Binder design against a Bordetella DUF4087 protein

The binder covered a surface made largely of loops, bordered by strands and a short helix, where methionines and a phenylalanine lay among polar side chains and backbone groups. This surface belonged to a DUF4087 domain-containing protein from Bordetella, and the binder was a 94-residue miniprotein. Every structure and outcome here came from computation, and none from experiment.

Target sequence: MKKIAFVLLAASSLIGAPSFAQDRESRCGWIENDMPSGMTLTDKDGNWTIATMTYAADGFDEHMPEVNAQEACGCLDVEVDKASKRVTRLFGGKVIQKKVCASDPSLR

Starting binder: EKIEAHFEKADDGTYVWIQIEEDGKKKAALLKIDKDGKAHYNKRERLFLAPHEELDISNIKLTLKEKDKEIEATLKFKYDGKDYEVKMKKEKNQ

Here is the predicted structure of the unmutated complex.
């Protein structure tokens, strides 16, 4: 009769393979521009950092739509890093009517 | 006249946000002080400044003092013909 030790080493060897977001996706929500805190997108999945005093997503200078207020509603084409909650690449986007975000239950 | 300032150290220098409110109007600047002590306006400033007006300052000098658990920063500049000195603190990474 053998005792089955519950300590199997193989299961723990699969931890730590980082998988950064490689996929371009459209994310829509509230864009807040509040320095020195920075510029963020808040969508159904949470709050994503686009830029700060010391950080900006790749492509920010070329592709970020003009946001002429502290708060706007928009859709951005991005790659994100879910671990750091940052936008890592920005491919484009647009500012849309605020009522779209204001009437979206997932953004309340 | 109200003055607000914030700094962040980075590998390529120190970034500074300065905001002055006069007569209900807010003016601000985002600067990078490089490792040689030279101040540069950050190109992204236009995207961050709304609704603030641009703050025009000169003679910019930043001095950093590292202490046991904090970094002190002293920013000197000239604005509207007057000399200013603003002191800032933040905790080191703990």
């Amino acid at each position: 009769m053998k005792k089955i030790a519950f300590v199997l080493l193989a299961a723990s060897s699969l931890i730590g393979a980082p998988s950064f977001a490689q996929d371009r996706e459209s994310r829509c929500g509230w864009i807040e521009n509040d320095m020195p805190s920075g510029m963020t997108l808040t969508d159904k999945d949470g709050n994503w950092t686009i830029a700060t005093m010391t950080y900006a997503a790749d492509g920010f200078d070329e592709h970020m739509p003009e946001v002429n207020a502290q708060e706007a509603c928009g859709c951005l084409d991005v790659e994100v890093d879910k671990a750091s909650k940052r936008v890592t690449r920005l491919f484009g986007g647009k500012v849309i009517q605020k009522k779209v975000c204001a009437s979206d239950p997932s953004l309340r | 006249e109200k003055i607000e300032a914030h700094f962040e150290k980075a590998d390529d220098g120190t970034y500074v946000w300065i905001q002055i409110e006069e007569d209900g109007k807010k003016k601000a600047a985002l600067l990078k002080i490089d490792k040689d002590g030279k101040a540069h306006y950050n190109k992204r400033e236009r995207l961050f400044l709304a609704p603030h007006e641009e703050l025009d300052i000169s003679n910019i000098k930043l001095t950093l003092k590292e202490k046991d658990k904090e970094i002190e920063a002293t920013l000197k500049f000239k604005y509207d013909g007057k000399d200013y000195e603003v002191k800032m603190k933040k905790e080191k990474n703990q």

At the start, the binder's strand residues H6, E8, Y15, W17 and L30 lay across target M35, P36, M53 and T54. Binder helix residues L47 and F48 met target N33 and F60, and the following loop reached target N68 and Q70. Each round altered the template, meaning the best design so far. All substitutions were in the binder.

Round 1. Y15W + R44E + F48P ranked worse than the starting design. Helix residue F48 had rested on target M35, M39, A51 and F60 and made a backbone hydrogen bond to N33. Proline, small and lacking an amide hydrogen, kept only glancing contact. Binder E44 lost the arginine's contacts with target A56 and F60, W15 retained the tyrosine's partners, and the pose shifted.

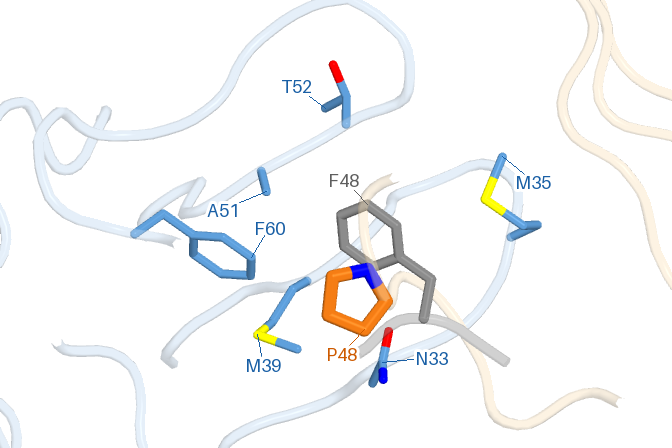
F48P near target N33, M35, M39 and F60, with the old side chain gray, the new one orange and target residues blue. Dashes in these pictures mark polar contacts in a single prediction; the text follows the consensus of the predictions, so the two can differ.

Round 2. H6Y + R44Q + P51G was predicted to stabilize the complex and became the template. Binder Y6 added target M35 to the histidine's contact with P36, plausibly because its larger ring suited these nonpolar neighbors. Loop residue Q44 moved to target D61. G51 gave up close contact with target Q70, which binder K26 and H52 now engaged. No single substitution could be credited.

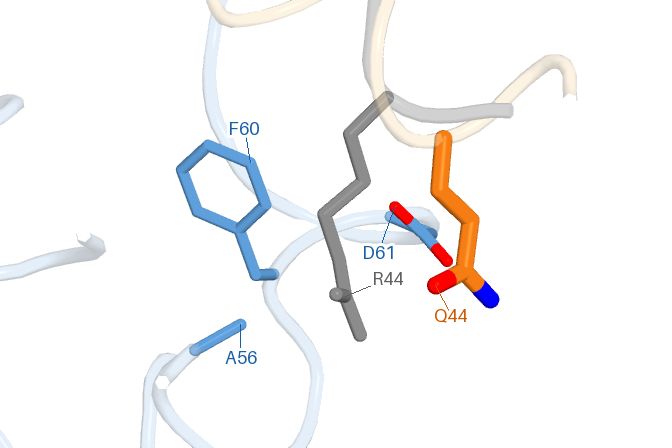
R44Q beside target A56, F60 and D61.

Round 3. E8S + K26R + F48I was expected to hurt badly. The variant could not be placed reliably, so its contacts were unknown. It had altered the binder's contacts with target M53 and T54 (E8), Q70 (K26) and the nonpolar patch around F60 (F48) all at once.

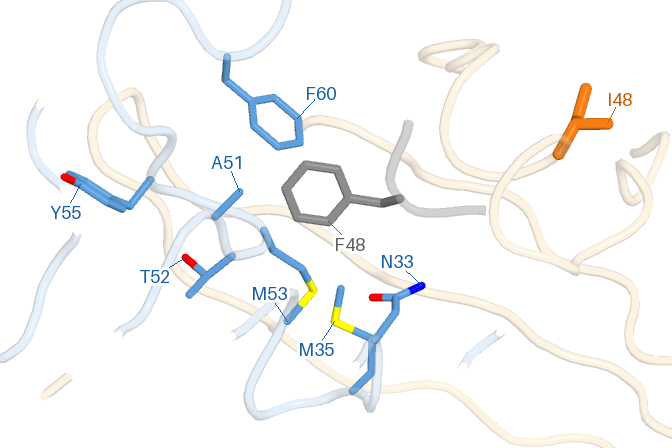
F48I, overlaid on the template's pose, near target M35, A51, T52 and F60.

Round 4. Y6K + A10G + V16F ranked far worse. Binder K6 kept target P36 but lost M35, while positions 10 and 16 had little target contact before or after. The pose moved, breaking the hydrogen bonds to target Q70 and N33. Glycine and a bulkier side chain may also have disturbed the binder's strands.

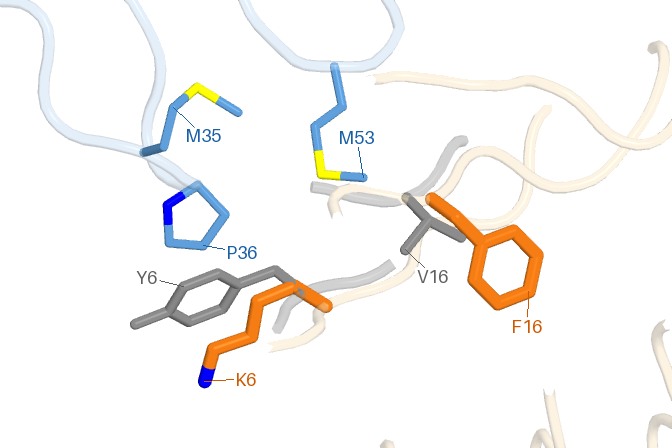
Y6K and V16F with target M35, P36 and M53.

Round 5. W17V + L30F + F48R was far inferior by the score, with no dependable pose. Binder strand residues W17 and L30 had both covered target M53, and W17 also M35. Reshaping that cover while introducing a charge at the largely nonpolar site of binder F48 probably spoiled the fit.

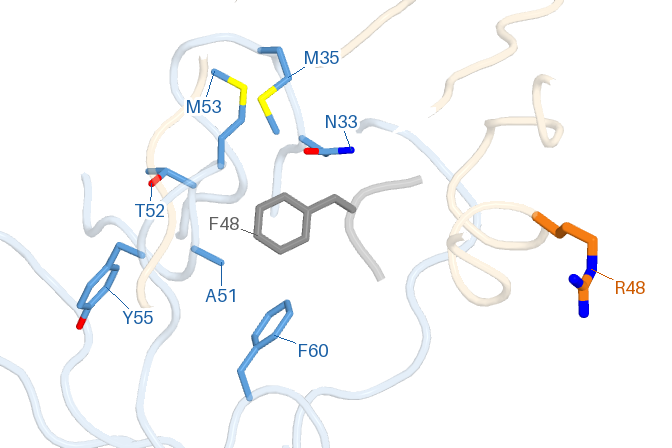
F48R, superimposed on the template's pose, near target N33, M35, A51 and F60.

Round 6. K9P + R46K + F48L ranked better and was carried forward. Binder L48 preserved the backbone bond to target N33 and the packing on M35, A51 and F60, losing T52, so an aromatic ring appeared unnecessary here. Binder positions 9 and 46 made no lasting target contact either way, and the contacts did not explain the gain.

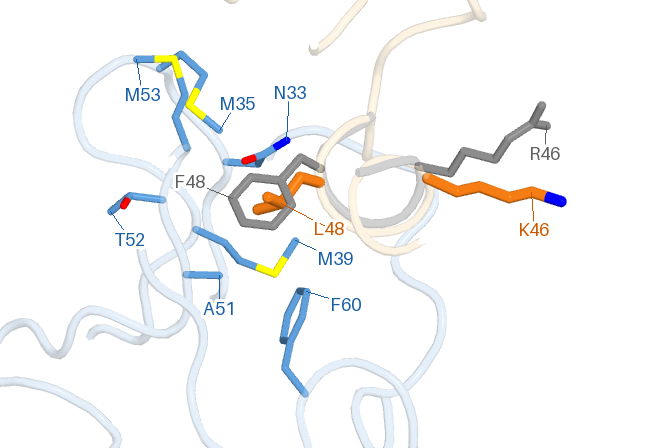
F48L and R46K with target N33, M35, A51 and F60.

Round 7. Y6N + Q44E + L49F was predicted to destabilize the complex severely. The small, polar N6 lost target M35, and binder L48 slipped off target F60. Binder E44 only brushed target D61, where like charges may have repelled. F49, like the leucine before it, scarcely reached target N33.

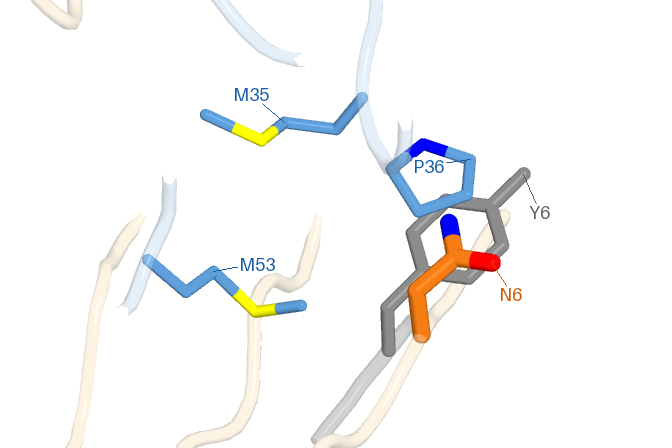
Y6N beside target M35, P36 and M53.

Round 8. F7L + Y15L + L48M ranked much worse. Binder M48 exchanged target M35 for T52, L15 still lay on target M53 and T54, and position 7 remained peripheral. Such modest contact changes did not account for so large a drop.

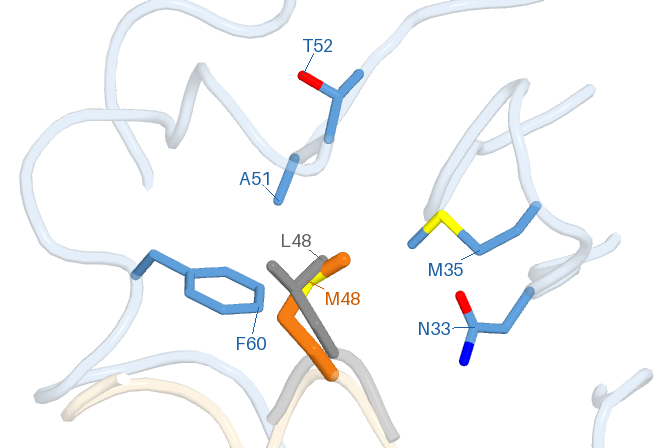
L48M near target M35, A51, T52 and F60, with the old binder overlaid on the new pose.

Round 9. N42E + L49N was inferior by the score. Binder loop position 42 stayed clear of the target, and helix position 49 traded a faint contact with target N33 for faint ones with V67 and N68. Binder L48 lost target F60, a possible cause.

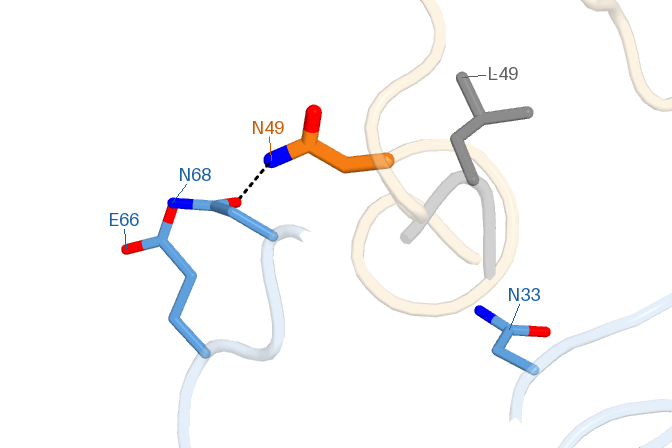
L49N near target N33, E66 and N68.

Round 10. Q44K + L49N + H52Y was expected to help and became the template. Where binder Q44 had only grazed the target, K44 hydrogen-bonded to the backbone of T52, M53 and Y55 and lay against F60. Lysine's long chain and charged tip suit a cluster of backbone carbonyls. Binder Y52 added a hydrogen bond to target Q70, while N49 stayed marginal. The helix also resettled: binder K46 engaged target F60 and D61, and L48 released N33 and M35. Since L49N had also appeared in round 9, the other substitutions seemed likelier sources of the gain.

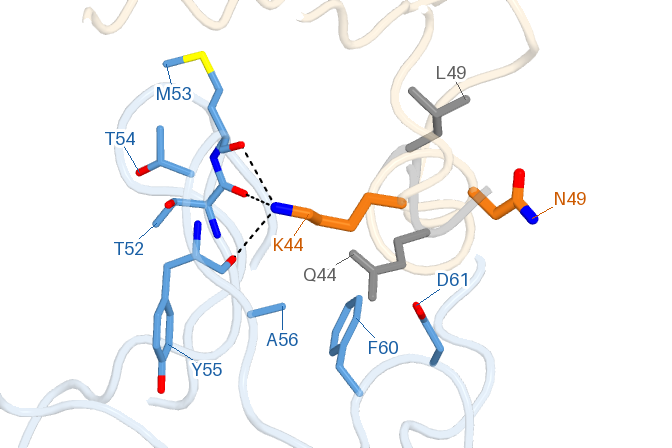
Q44K and L49N with target T52, M53, Y55 and F60.

Round 11. E8D + L47I + Y52K ranked far worse. Binder L47 had been packing on target M35, M39 and F60; the beta-branched isoleucine exchanged M35 for M64 but kept the backbone bond to N33. D8 retained target T54. Binder K52 nearly lost target Q70 and K26 stopped bonding to it, which probably loosened that edge.

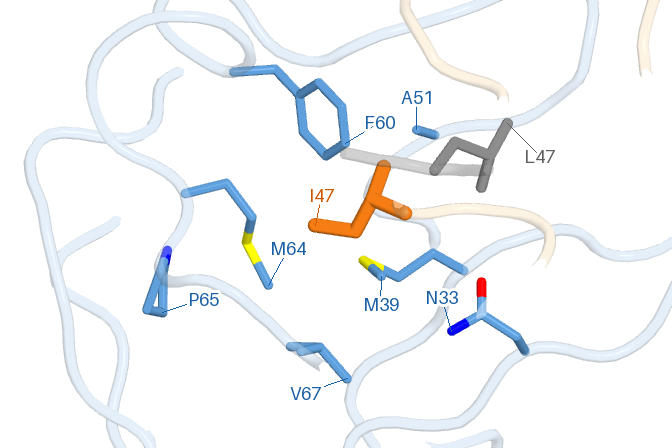
L47I among target N33, M39, F60 and M64.

Round 12. Y15K + V16G + G51D was predicted to be strongly destabilizing, and no trustworthy pose emerged. It removed the binder's ring over target M53 and T54, put glycine in a strand and charged a loop position near target Q70. Any of these could have been responsible.

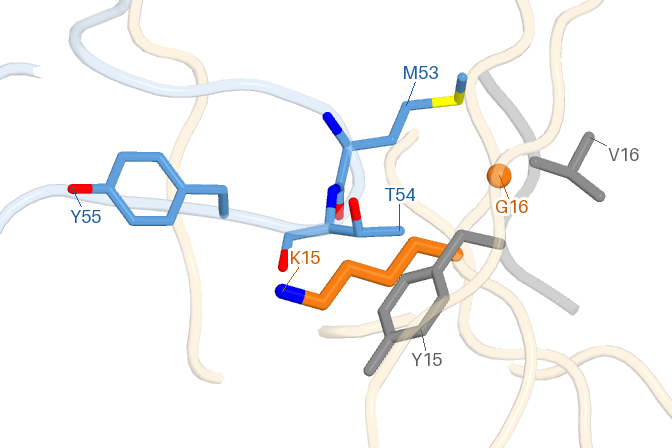
Y15K and V16G, laid over the template's pose, beside target M53, T54 and Y55.

Round 13. Y6D + E45S was expected to hurt. Binder D6 kept target P36 and M53 but lost M35, as lysine and asparagine had at this position. Helix position 45 had no stable contact in either form, yet its neighbor K44 lost its bonds to the target backbone.

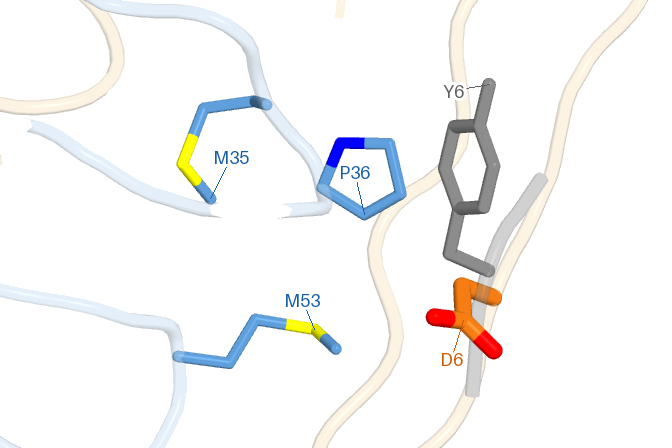
Y6D beside target M35, P36 and M53.

Round 14. K26Q + K46I proved far inferior by the score. Binder Q26 lost the bond to target Q70. K46 had bonded to the backbone of target D61 and M64, which isoleucine's side chain could not do, and I46 lay on A51 and F60 instead. The pose shifted and binder K44 lost target T52 and M53, suggesting that the lysines had helped position the binder.

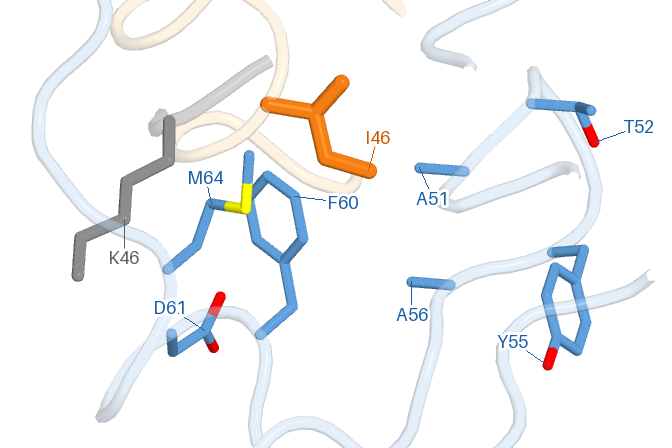
K46I near target A51, F60, D61 and M64.

Round 15. Y15K + K44F + G51S ranked much worse. Binder F44 rested on target M53 and A56 but had no donor to replace the lysine's bonds. K15 bonded to the backbone of target M53 and lost T54. Binder S51 bonded to target N33 and A69, while A50 lost N33. The new polar contacts apparently did not repay the losses.

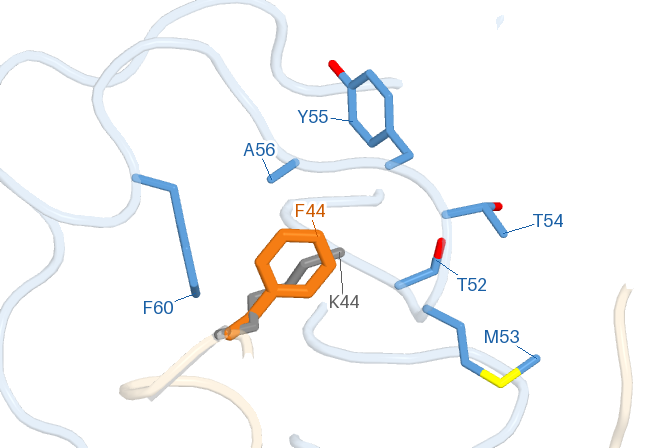
K44F beside target T52, M53, Y55 and A56.

Round 16. L31I + N42E was superior by the score and was kept. Neither binder position, one in a strand and one in a loop, made steady target contact before or after. The contacts offered no explanation, and N42E had also been part of the setback in round 9.

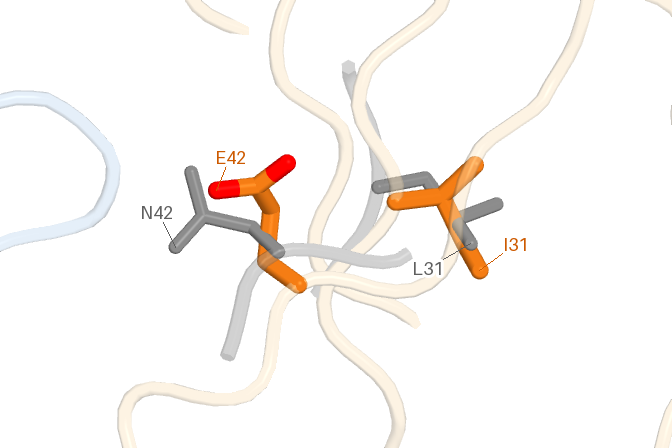
L31I and N42E, with no target residue close enough to draw.

The round 16 design was the best overall. It combined the substitutions from rounds 2, 6, 10 and 16, ranked far better than the start and had a confidently predicted interface.

Final binder: EKIEAYFEPADDGTYVWIQIEEDGKKKAALIKIDKDGKAHYEKKEKLLNAGYEELDISNIKLTLKEKDKEIEATLKFKYDGKDYEVKMKKEKNQ

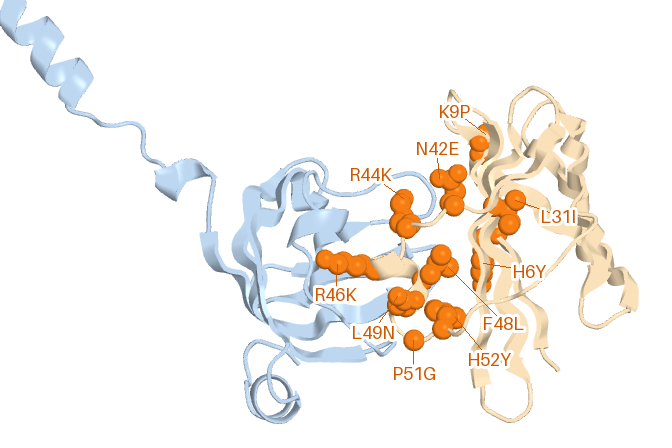
The final complex, with the target pale blue, the binder pale orange and side chains differing from the start as orange spheres.

The predictions favored a broad aromatic and nonpolar cover for target M35, P36, M53 and T54, supplied by binder Y6, Y15, W17 and L30, with E8 at the edge. They favored lysines at binder 44 and 46, bonding to the target backbone at T52, M53 and Y55 and at D61 and M64. Between these regions, binder L47 packed on target M35, M39 and F60, and the backbones of L47 and A50 bonded to N33. Target Q70 was best served by the hydrogen-bonding side chains of binder K26 and Y52.

The predictions disfavored designs with charged or small polar residues at binder 6, any tested replacement of Y15 or K26, glutamate or phenylalanine at 44, or isoleucine at 46 or 47. At 48, only phenylalanine and leucine appeared in retained designs, although L48 was no longer a main contact at the end. Because substitutions always came in groups, each of these preferences remained an inference.